The target was an SRPBCC domain-containing protein from an Omnitrophica bacterium, and the sequence used may represent a single domain of it. Its binding site spread across helices, strands and loops, with both hydrophobic and charged side chains on offer.

Here is the target sequence: MKRSVTLPYPRAAVYHALMDPILLVGWLDIPYASTGYGPLHLFELEDWTESAPWKIRGFILDNVRDEGFKVEKDQVGEEMKPTLDFRLTDGEGGCVLELESDNAYFDRTIKMFMDSRGHLRLGQILRVEAPELAKAE

The binder was a nanobody of 118 residues, which began as: EVQLVESGGGLVQPGGSLRLSCAASGYTVSDAGHGWYRQAPGKGREFVAAIFNAINTKYADSVKGRFTISRDNSKNTVYLQMNSLRAEDTAVYYCAAKLYFSFSPKYWGQGTQVTVSS

Modelled complex:
């Protein structure tokens, strides 16, 4: 699955929201996330409030500030590990966020980031939690 | 040590109101997602409401419009305001939390009984 969306926010603000669990839970409207800037940082999304709870878990690879990163699924063995690519570029009207994975493990995650209701939540949470990043410098 | 202590349960008439409190210690409530769950006798634990940051709340359809989840960072406490109570709201109500960072488990309180009866 490969999807992209243009978010009306600076690329640095979108990247920071992917790296800060408080911003990420607000953006995705989920009760839990783990993410961060460090090498091999845990990347985990979980909705423990659903009647059928779900979780994805992986490690951040190839993290380049404001440009993108990969999430590799946390599983035993080296072969056939699912990956999810995050790519950020500047586009007309803001940041173009592109997500791509060849594995259904990440299909829900891609769809969550593409949900148009999340675009408004991201703006709201940026204004409350990171107002300096919500504005272009 | 993370602890959650519920209070505010009791006996109330149909159509009445109660406010449940979940006092948190060992962490700051703004660093976690919180939920209220309930369990009636002989049934599984079901989701009621959640709050995970300054703007995000979530409600089960059965309580939407009647219950309000909130938090007070200065008191390190999460609340559930329950209005227009019905007999089917009778249950033990549990507060739950999961801290954002690291490999946090889900934490539970001991529960508080809510009984809605004529």

All the structures and binding effects were computed, and none has been checked by experiment. Residues are numbered sequentially along each chain, without an antibody numbering scheme. Each design was made by mutating the best nanobody so far, the parent, and was compared with it.

The first design carried Gly33→Trp and Gly35→Ile in CDR1. Both glycines grazed the target's Trp48, and Gly33 also brushed its Pro31. Predicted affinity decreased sharply, and the nanobody could no longer be placed reliably on the target. Glycine takes up almost no room, so one or both bulky replacements probably crowded the interface or the nanobody's own fold.

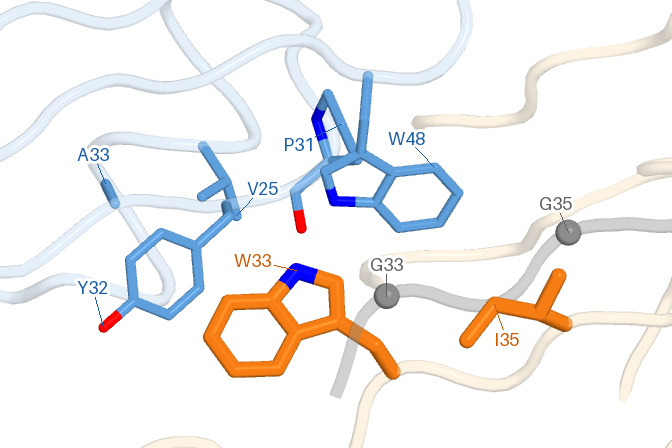
Gly33→Trp and Gly35→Ile near target Pro31, Tyr32 and Trp48, with old side chains in gray, new ones in orange and target residues in blue. Here and below, any dashes link polar atoms that lie close in one sampled model; the discussion ignores those that don't recur across predictions.

Next came Asp31→Pro, at a CDR1 residue that only skimmed the target's Ile22. The mutation was predicted to destabilize the complex greatly, and no dependable binding mode emerged. So faint a contact hardly explained the loss, but proline restricts the backbone and may have reshaped the loop.

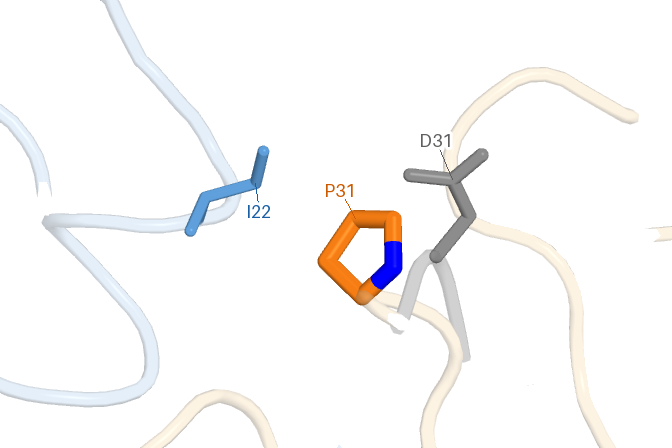
Asp31→Pro beside target Ile22.

In CDR2, Asn56→Tyr replaced a residue that lay against the target's Gly26 and hydrogen-bonded to both that glycine's backbone and target Asp29. There was a large decrease in predicted affinity, and the arrangement of the complex became uncertain. A short amide can donate and accept hydrogen bonds at close range, a geometry that the much longer tyrosine probably could not reproduce.

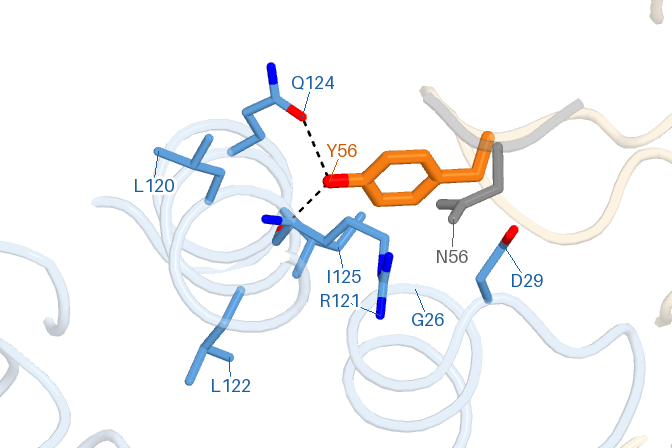
Asn56→Tyr among target Gly26, Asp29, Arg121 and Ile125.

Another design paired Ile55→Phe with Lys98→Ala. Ile55, in CDR2, rested on the target's helical Arg121, Gln124 and Ile125. Lys98, in CDR3, lay along target Tyr32 and Trp48 and formed a salt bridge with Glu46. Together the mutations were predicted to destabilize the complex severely, leaving no convincing placement. Alanine could not keep the salt bridge, and phenylalanine may have fitted the helix poorly, but the two effects could not be separated.

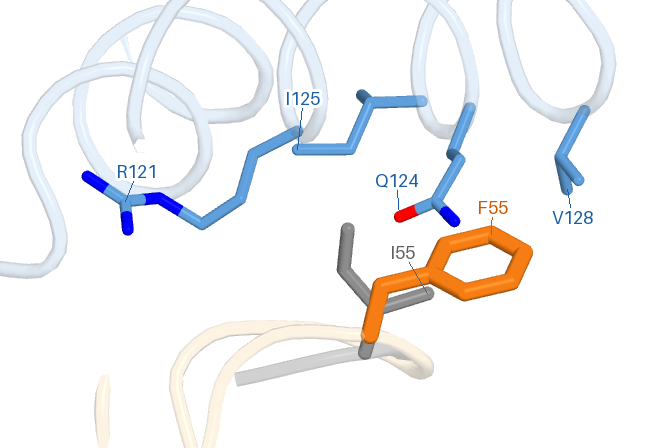
Ile55→Phe with target Arg121, Gln124, Ile125 and Val128.

Phe52→His and Phe103→Met then changed two aromatic residues. Phe52, in CDR2, covered the target loop of Asp29, Ile30 and Pro31, while Phe103, in CDR3, leaned on target Arg57. Predicted affinity decreased steeply, and the model gave no trustworthy contacts. The smaller, more polar histidine may have covered that loop less well, although neither mutation was tested alone.

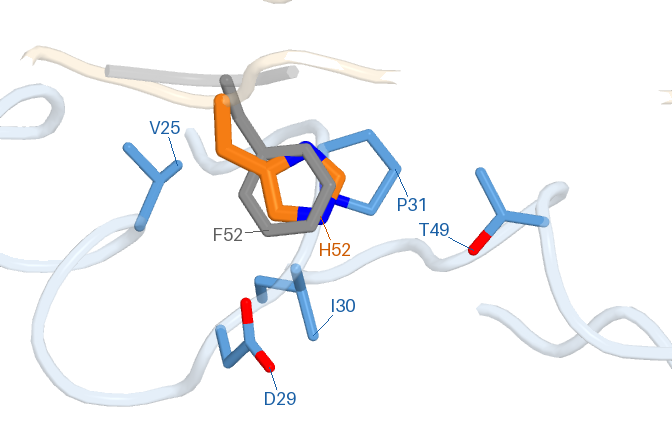
Phe52→His with target Val25, Asp29, Ile30 and Pro31.

Within CDR3, Tyr100→Lys was combined with Lys106→Arg. The tyrosine sat on a patch formed by the target's Pro21, Ile22, Val25 and Tyr32, and Lys106 lay against target Trp48. This pair was predicted to destabilize the complex strongly, and the nanobody had no well-defined position. Putting a charge where a ring had covered a largely hydrophobic surface was a plausible cause.

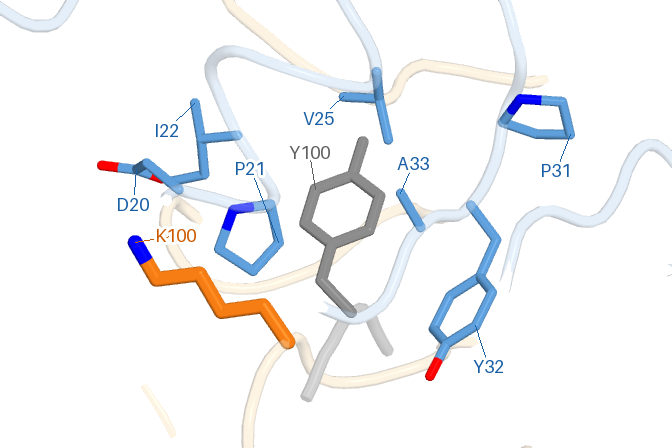
Tyr100→Lys facing target Pro21, Ile22, Val25 and Tyr32.

The following design combined Tyr100→Ile, over that same patch, with His34→Tyr, at a CDR1 residue in marginal contact with target Trp48. Predicted affinity decreased greatly, again without a reliable complex. Isoleucine is hydrophobic, so the patch may have needed the broad ring that both replacements lacked. In each case, however, a second mutation could have contributed.

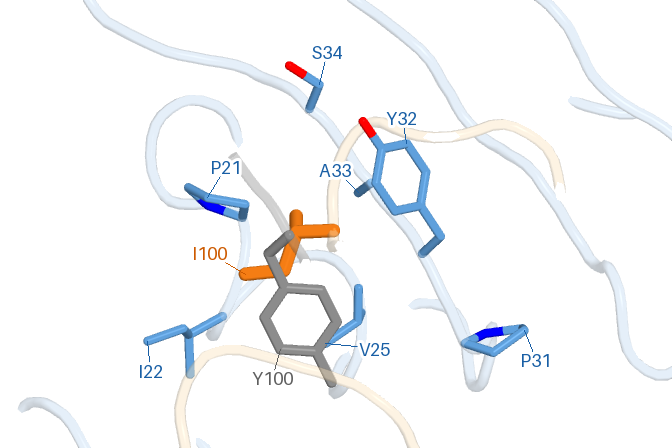
Tyr100→Ile, overlaid on the parent's pose, near target Pro21, Ile22, Val25 and Tyr32.

Ser30→Asp altered a CDR1 residue that just reached the target's Ile22. Predicted affinity was essentially unchanged, and the starting nanobody remained the parent. The aspartate made the same glancing contact, which suggested a peripheral position with room for a charge. Elsewhere, the binder's Ala50 met target Trp48 and its Phe52 met target Val25, with no evident net benefit.

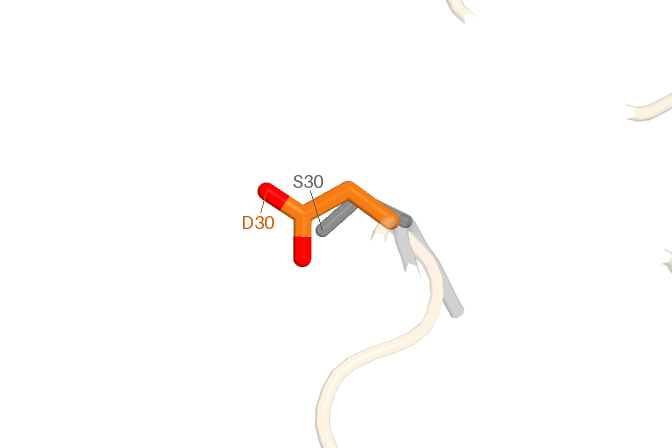
Ser30→Asp, with no target residue near enough to be drawn.

Then came Ala54→Val in CDR2 and Phe101→Tyr in CDR3. The alanine lightly touched the target's Val128 and Glu129, and the phenylalanine grazed its Tyr32. Predicted affinity increased, and this design became the parent. Val54 now packed against target Val128, while the backbone of Tyr101 hydrogen-bonded to target Tyr32. The binder's Phe52 reached target Val25, and its Asn53 left target Ile125 to rest on Gly26 and hydrogen-bond to the backbone of Ile22. A better hydrophobic fit or a small resettling of the loops may have helped, but neither mutation could take the credit alone.

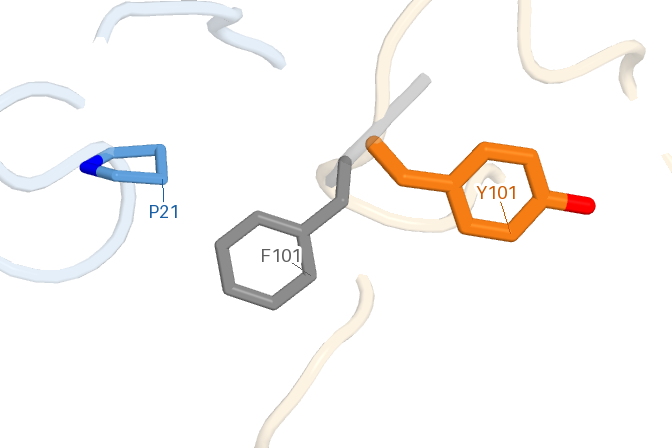
Phe101→Tyr near target Pro21.

On this new parent, Ala50→Gly and Phe52→Asn changed CDR2 where it met target Trp48 and the surface of Val25, Asp29, Ile30 and Pro31, respectively. The mutations were predicted to destabilize the complex heavily, and no credible binding mode remained. Both removed nonpolar surface, probably leaving this part of the target poorly covered.

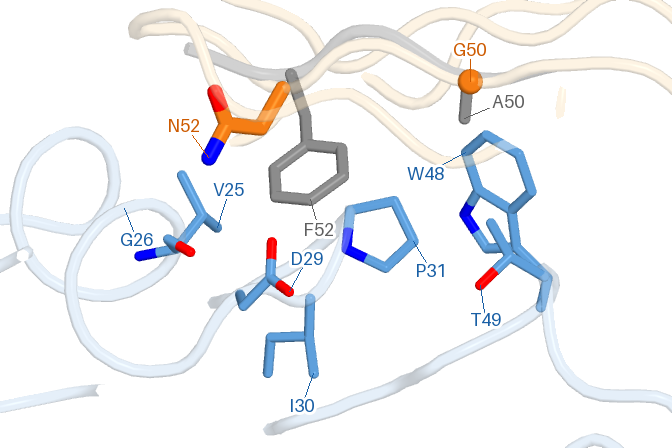
Phe52→Asn and Ala50→Gly, overlaid on the parent's pose, with target Val25, Asp29, Ile30, Pro31 and Trp48.

Gly33→Asn was tried alongside Ser102→Ile. Gly33 lay at the edge of the target's Pro31 and Trp48, while Ser102, in CDR3, hydrogen-bonded to target Ser34 and touched Leu42. Predicted affinity decreased, so the parent was kept. Asn33 hydrogen-bonded to the backbone of target Pro31 and packed against Trp48, but Ile102 made no lasting contact. Among other shifts, the binder's Tyr101 gained contacts with target Asp20 and Pro21, and its Tyr37 traded packing on target Trp48 for a hydrogen bond. The gains apparently did not repay the losses, which included the serine's hydrogen bond.

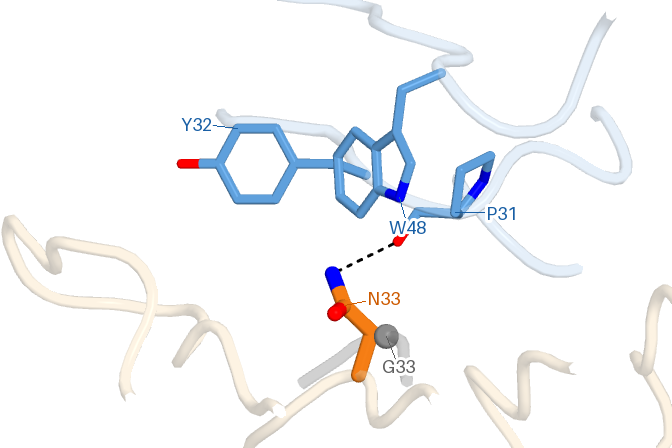
Gly33→Asn with target Pro31, Tyr32 and Trp48.

The next design introduced Lys98→Arg and Ser102→Arg. In the parent, Lys98 lay against target Tyr32 and Glu46, forming a salt bridge with the latter, and Ser102 engaged target Ser34 and Leu42. The decrease in predicted affinity was large. Arg98 stayed on target Tyr32 and bridged to both Glu44 and Glu46, whereas Arg102 merely brushed Tyr32. An extra salt bridge was thus no guarantee of improvement. Both replacements for Ser102 had lost its contacts, suggesting that a small hydroxyl side chain suited this spot.

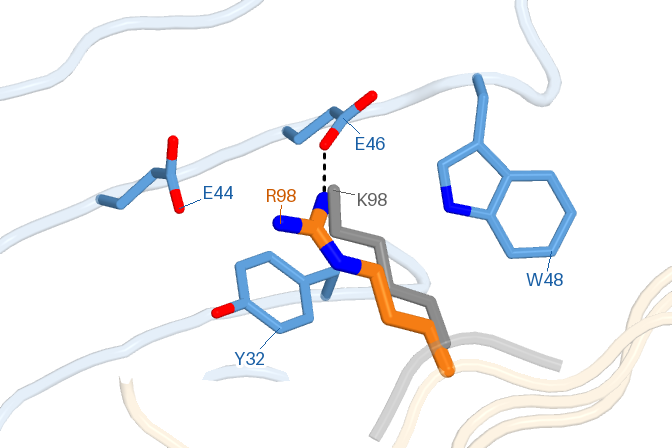
Lys98→Arg with target Tyr32, Glu44, Glu46 and Trp48.

Phe52→Leu came with Tyr101→Asp. Phe52 spanned target Val25 and the loop from Asp29 to Pro31, and Tyr101 bonded through its backbone to target Tyr32. The pair was predicted to destabilize the complex greatly, and the nanobody's placement became unreliable. Leucine may have been a poor substitute for a flat ring, or the new negative charge may have been unwelcome near an acidic target surface.

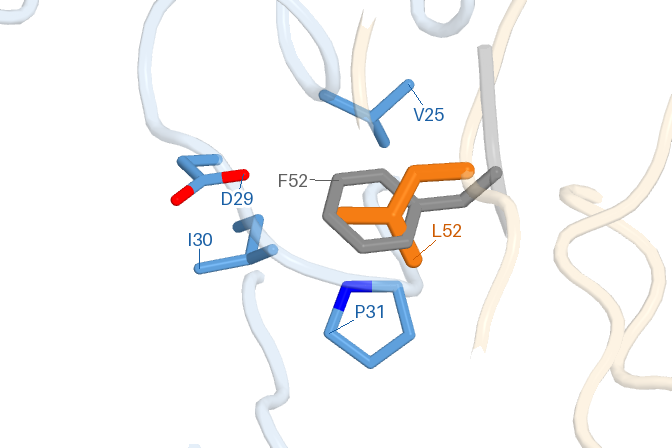
Phe52→Leu against target Val25, Asp29, Ile30 and Pro31.

A single mutation, Phe103→Gly, removed the ring that rested on the target's Leu42 and Arg57 in this parent. It was predicted to stabilize the complex and was carried forward. Gly103 only skimmed target Tyr32 and Glu44, while the binder's Asn53 regained target Ile125. These contacts did not readily explain the gain, though the ring may have held CDR3 in an awkward position.

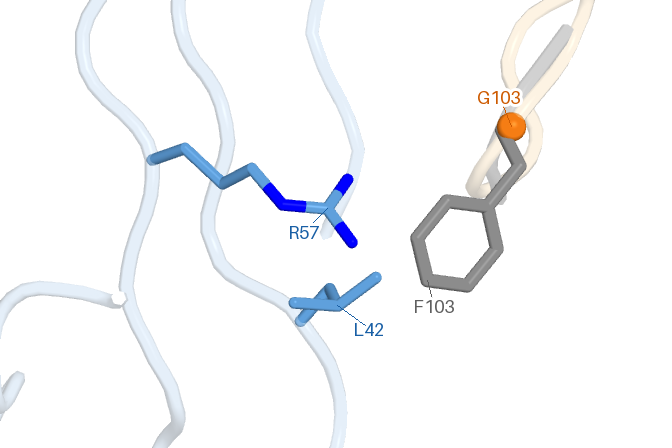
Phe103→Gly near target Leu42 and Arg57.

Asn56→Ser shortened the CDR2 side chain that hydrogen-bonded to target Asp29 and the backbone of Gly26. Predicted affinity decreased sharply. Serine made only faint contact with target Val25, Gly26 and Asp29, and the binder's Phe52 slipped off Val25. With both a larger and a smaller residue faring badly as single mutations, asparagine's particular reach and hydrogen bonding appeared to matter.

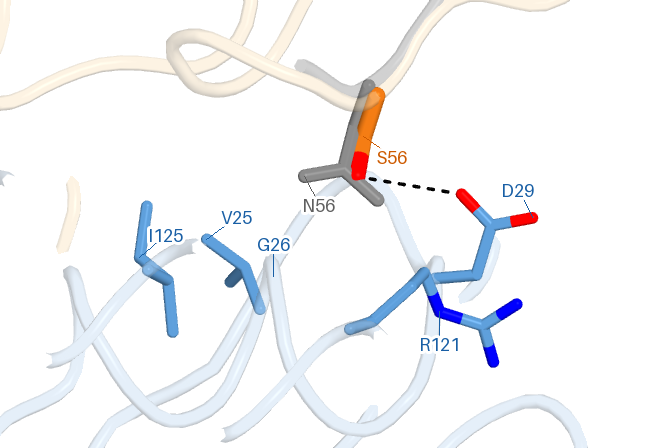
Asn56→Ser with target Val25, Gly26 and Asp29.

Phe52→Asn was then paired with Lys106→Met, changing the ring over target Val25, Asp29, Ile30 and Pro31 and the lysine beside target Trp48. These mutations were predicted to destabilize the complex severely, with no dependable structure to inspect. Every design that replaced Phe52 had ended this way, which pointed to the lost ring, although a second mutation was always present.

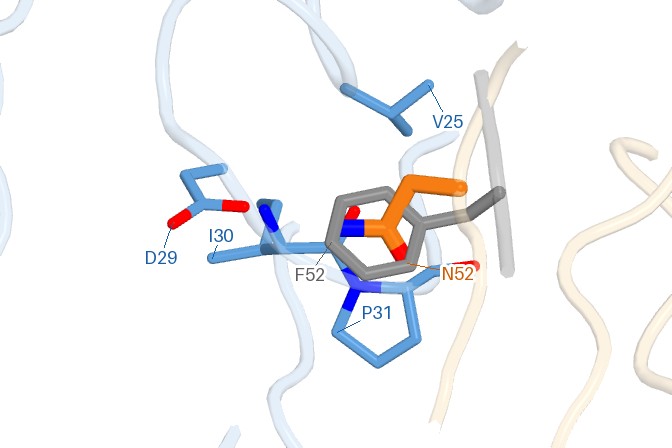
Phe52→Asn beside target Val25, Asp29, Ile30 and Pro31.

Gly103→Met was also combined with Lys106→Met. The glycine had scarcely reached target Tyr32 and Glu44, and the lysine lay on target Trp48. Predicted affinity increased, and both mutations were kept. Met103 packed against target Leu42 and made a backbone hydrogen bond to Glu44, while Met106 retained the contact with target Trp48. Flexible, uncharged side chains may have fitted these surfaces well, though their separate contributions were unknown. Each methionine had appeared earlier alongside a Phe52 mutation, which strengthened the suspicion that position 52 caused those losses.

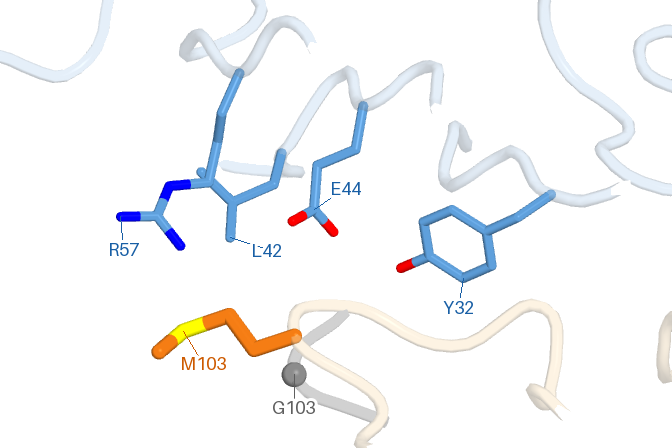
Gly103→Met with target Tyr32, Leu42, Glu44 and Arg57.

That design was the best overall, with a large increase in predicted affinity over the start and a confidently modeled interface. Its net mutations were Ala54→Val, Phe101→Tyr, Phe103→Met and Lys106→Met.

Its sequence was: EVQLVESGGGLVQPGGSLRLSCAASGYTVSDAGHGWYRQAPGKGREFVAAIFNVINTKYADSVKGRFTISRDNSKNTVYLQMNSLRAEDTAVYYCAAKLYYSMSPMYWGQGTQVTVSS

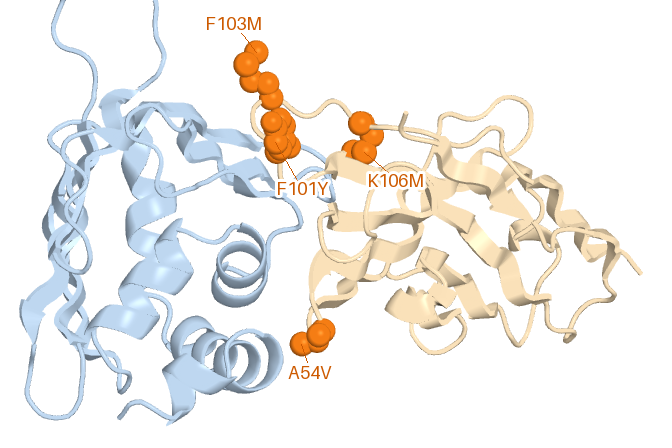
The whole final complex, with the target in pale blue, the binder in pale orange and the side chains that differ from the start as orange spheres.

So what did this target want from a binder? In CDR2, the predictions favored phenylalanine at 52 over the target's Val25 and neighboring loop, and asparagine at 56 to hydrogen-bond with target Gly26 and Asp29. Branched hydrophobic residues at 54 and 55 suited the target's helical surface. In CDR3, they favored a tyrosine ring at 100 on the hydrophobic patch, lysine at 98 opposite target Glu46, and a small serine at 102 beside target Ser34. Tyrosine at 101 and methionines at 103 and 106 completed that loop, while the unmutated framework residues Tyr37, Phe47 and Lys58 held the region around target Trp48.

The predictions argued against replacing Asn56, putting proline at 31 or keeping phenylalanine at 103. With less certainty, because the mutations came in pairs, they also disfavored losing the rings at 52 and 100, enlarging Ser102, and crowding the glycine positions 33 and 35.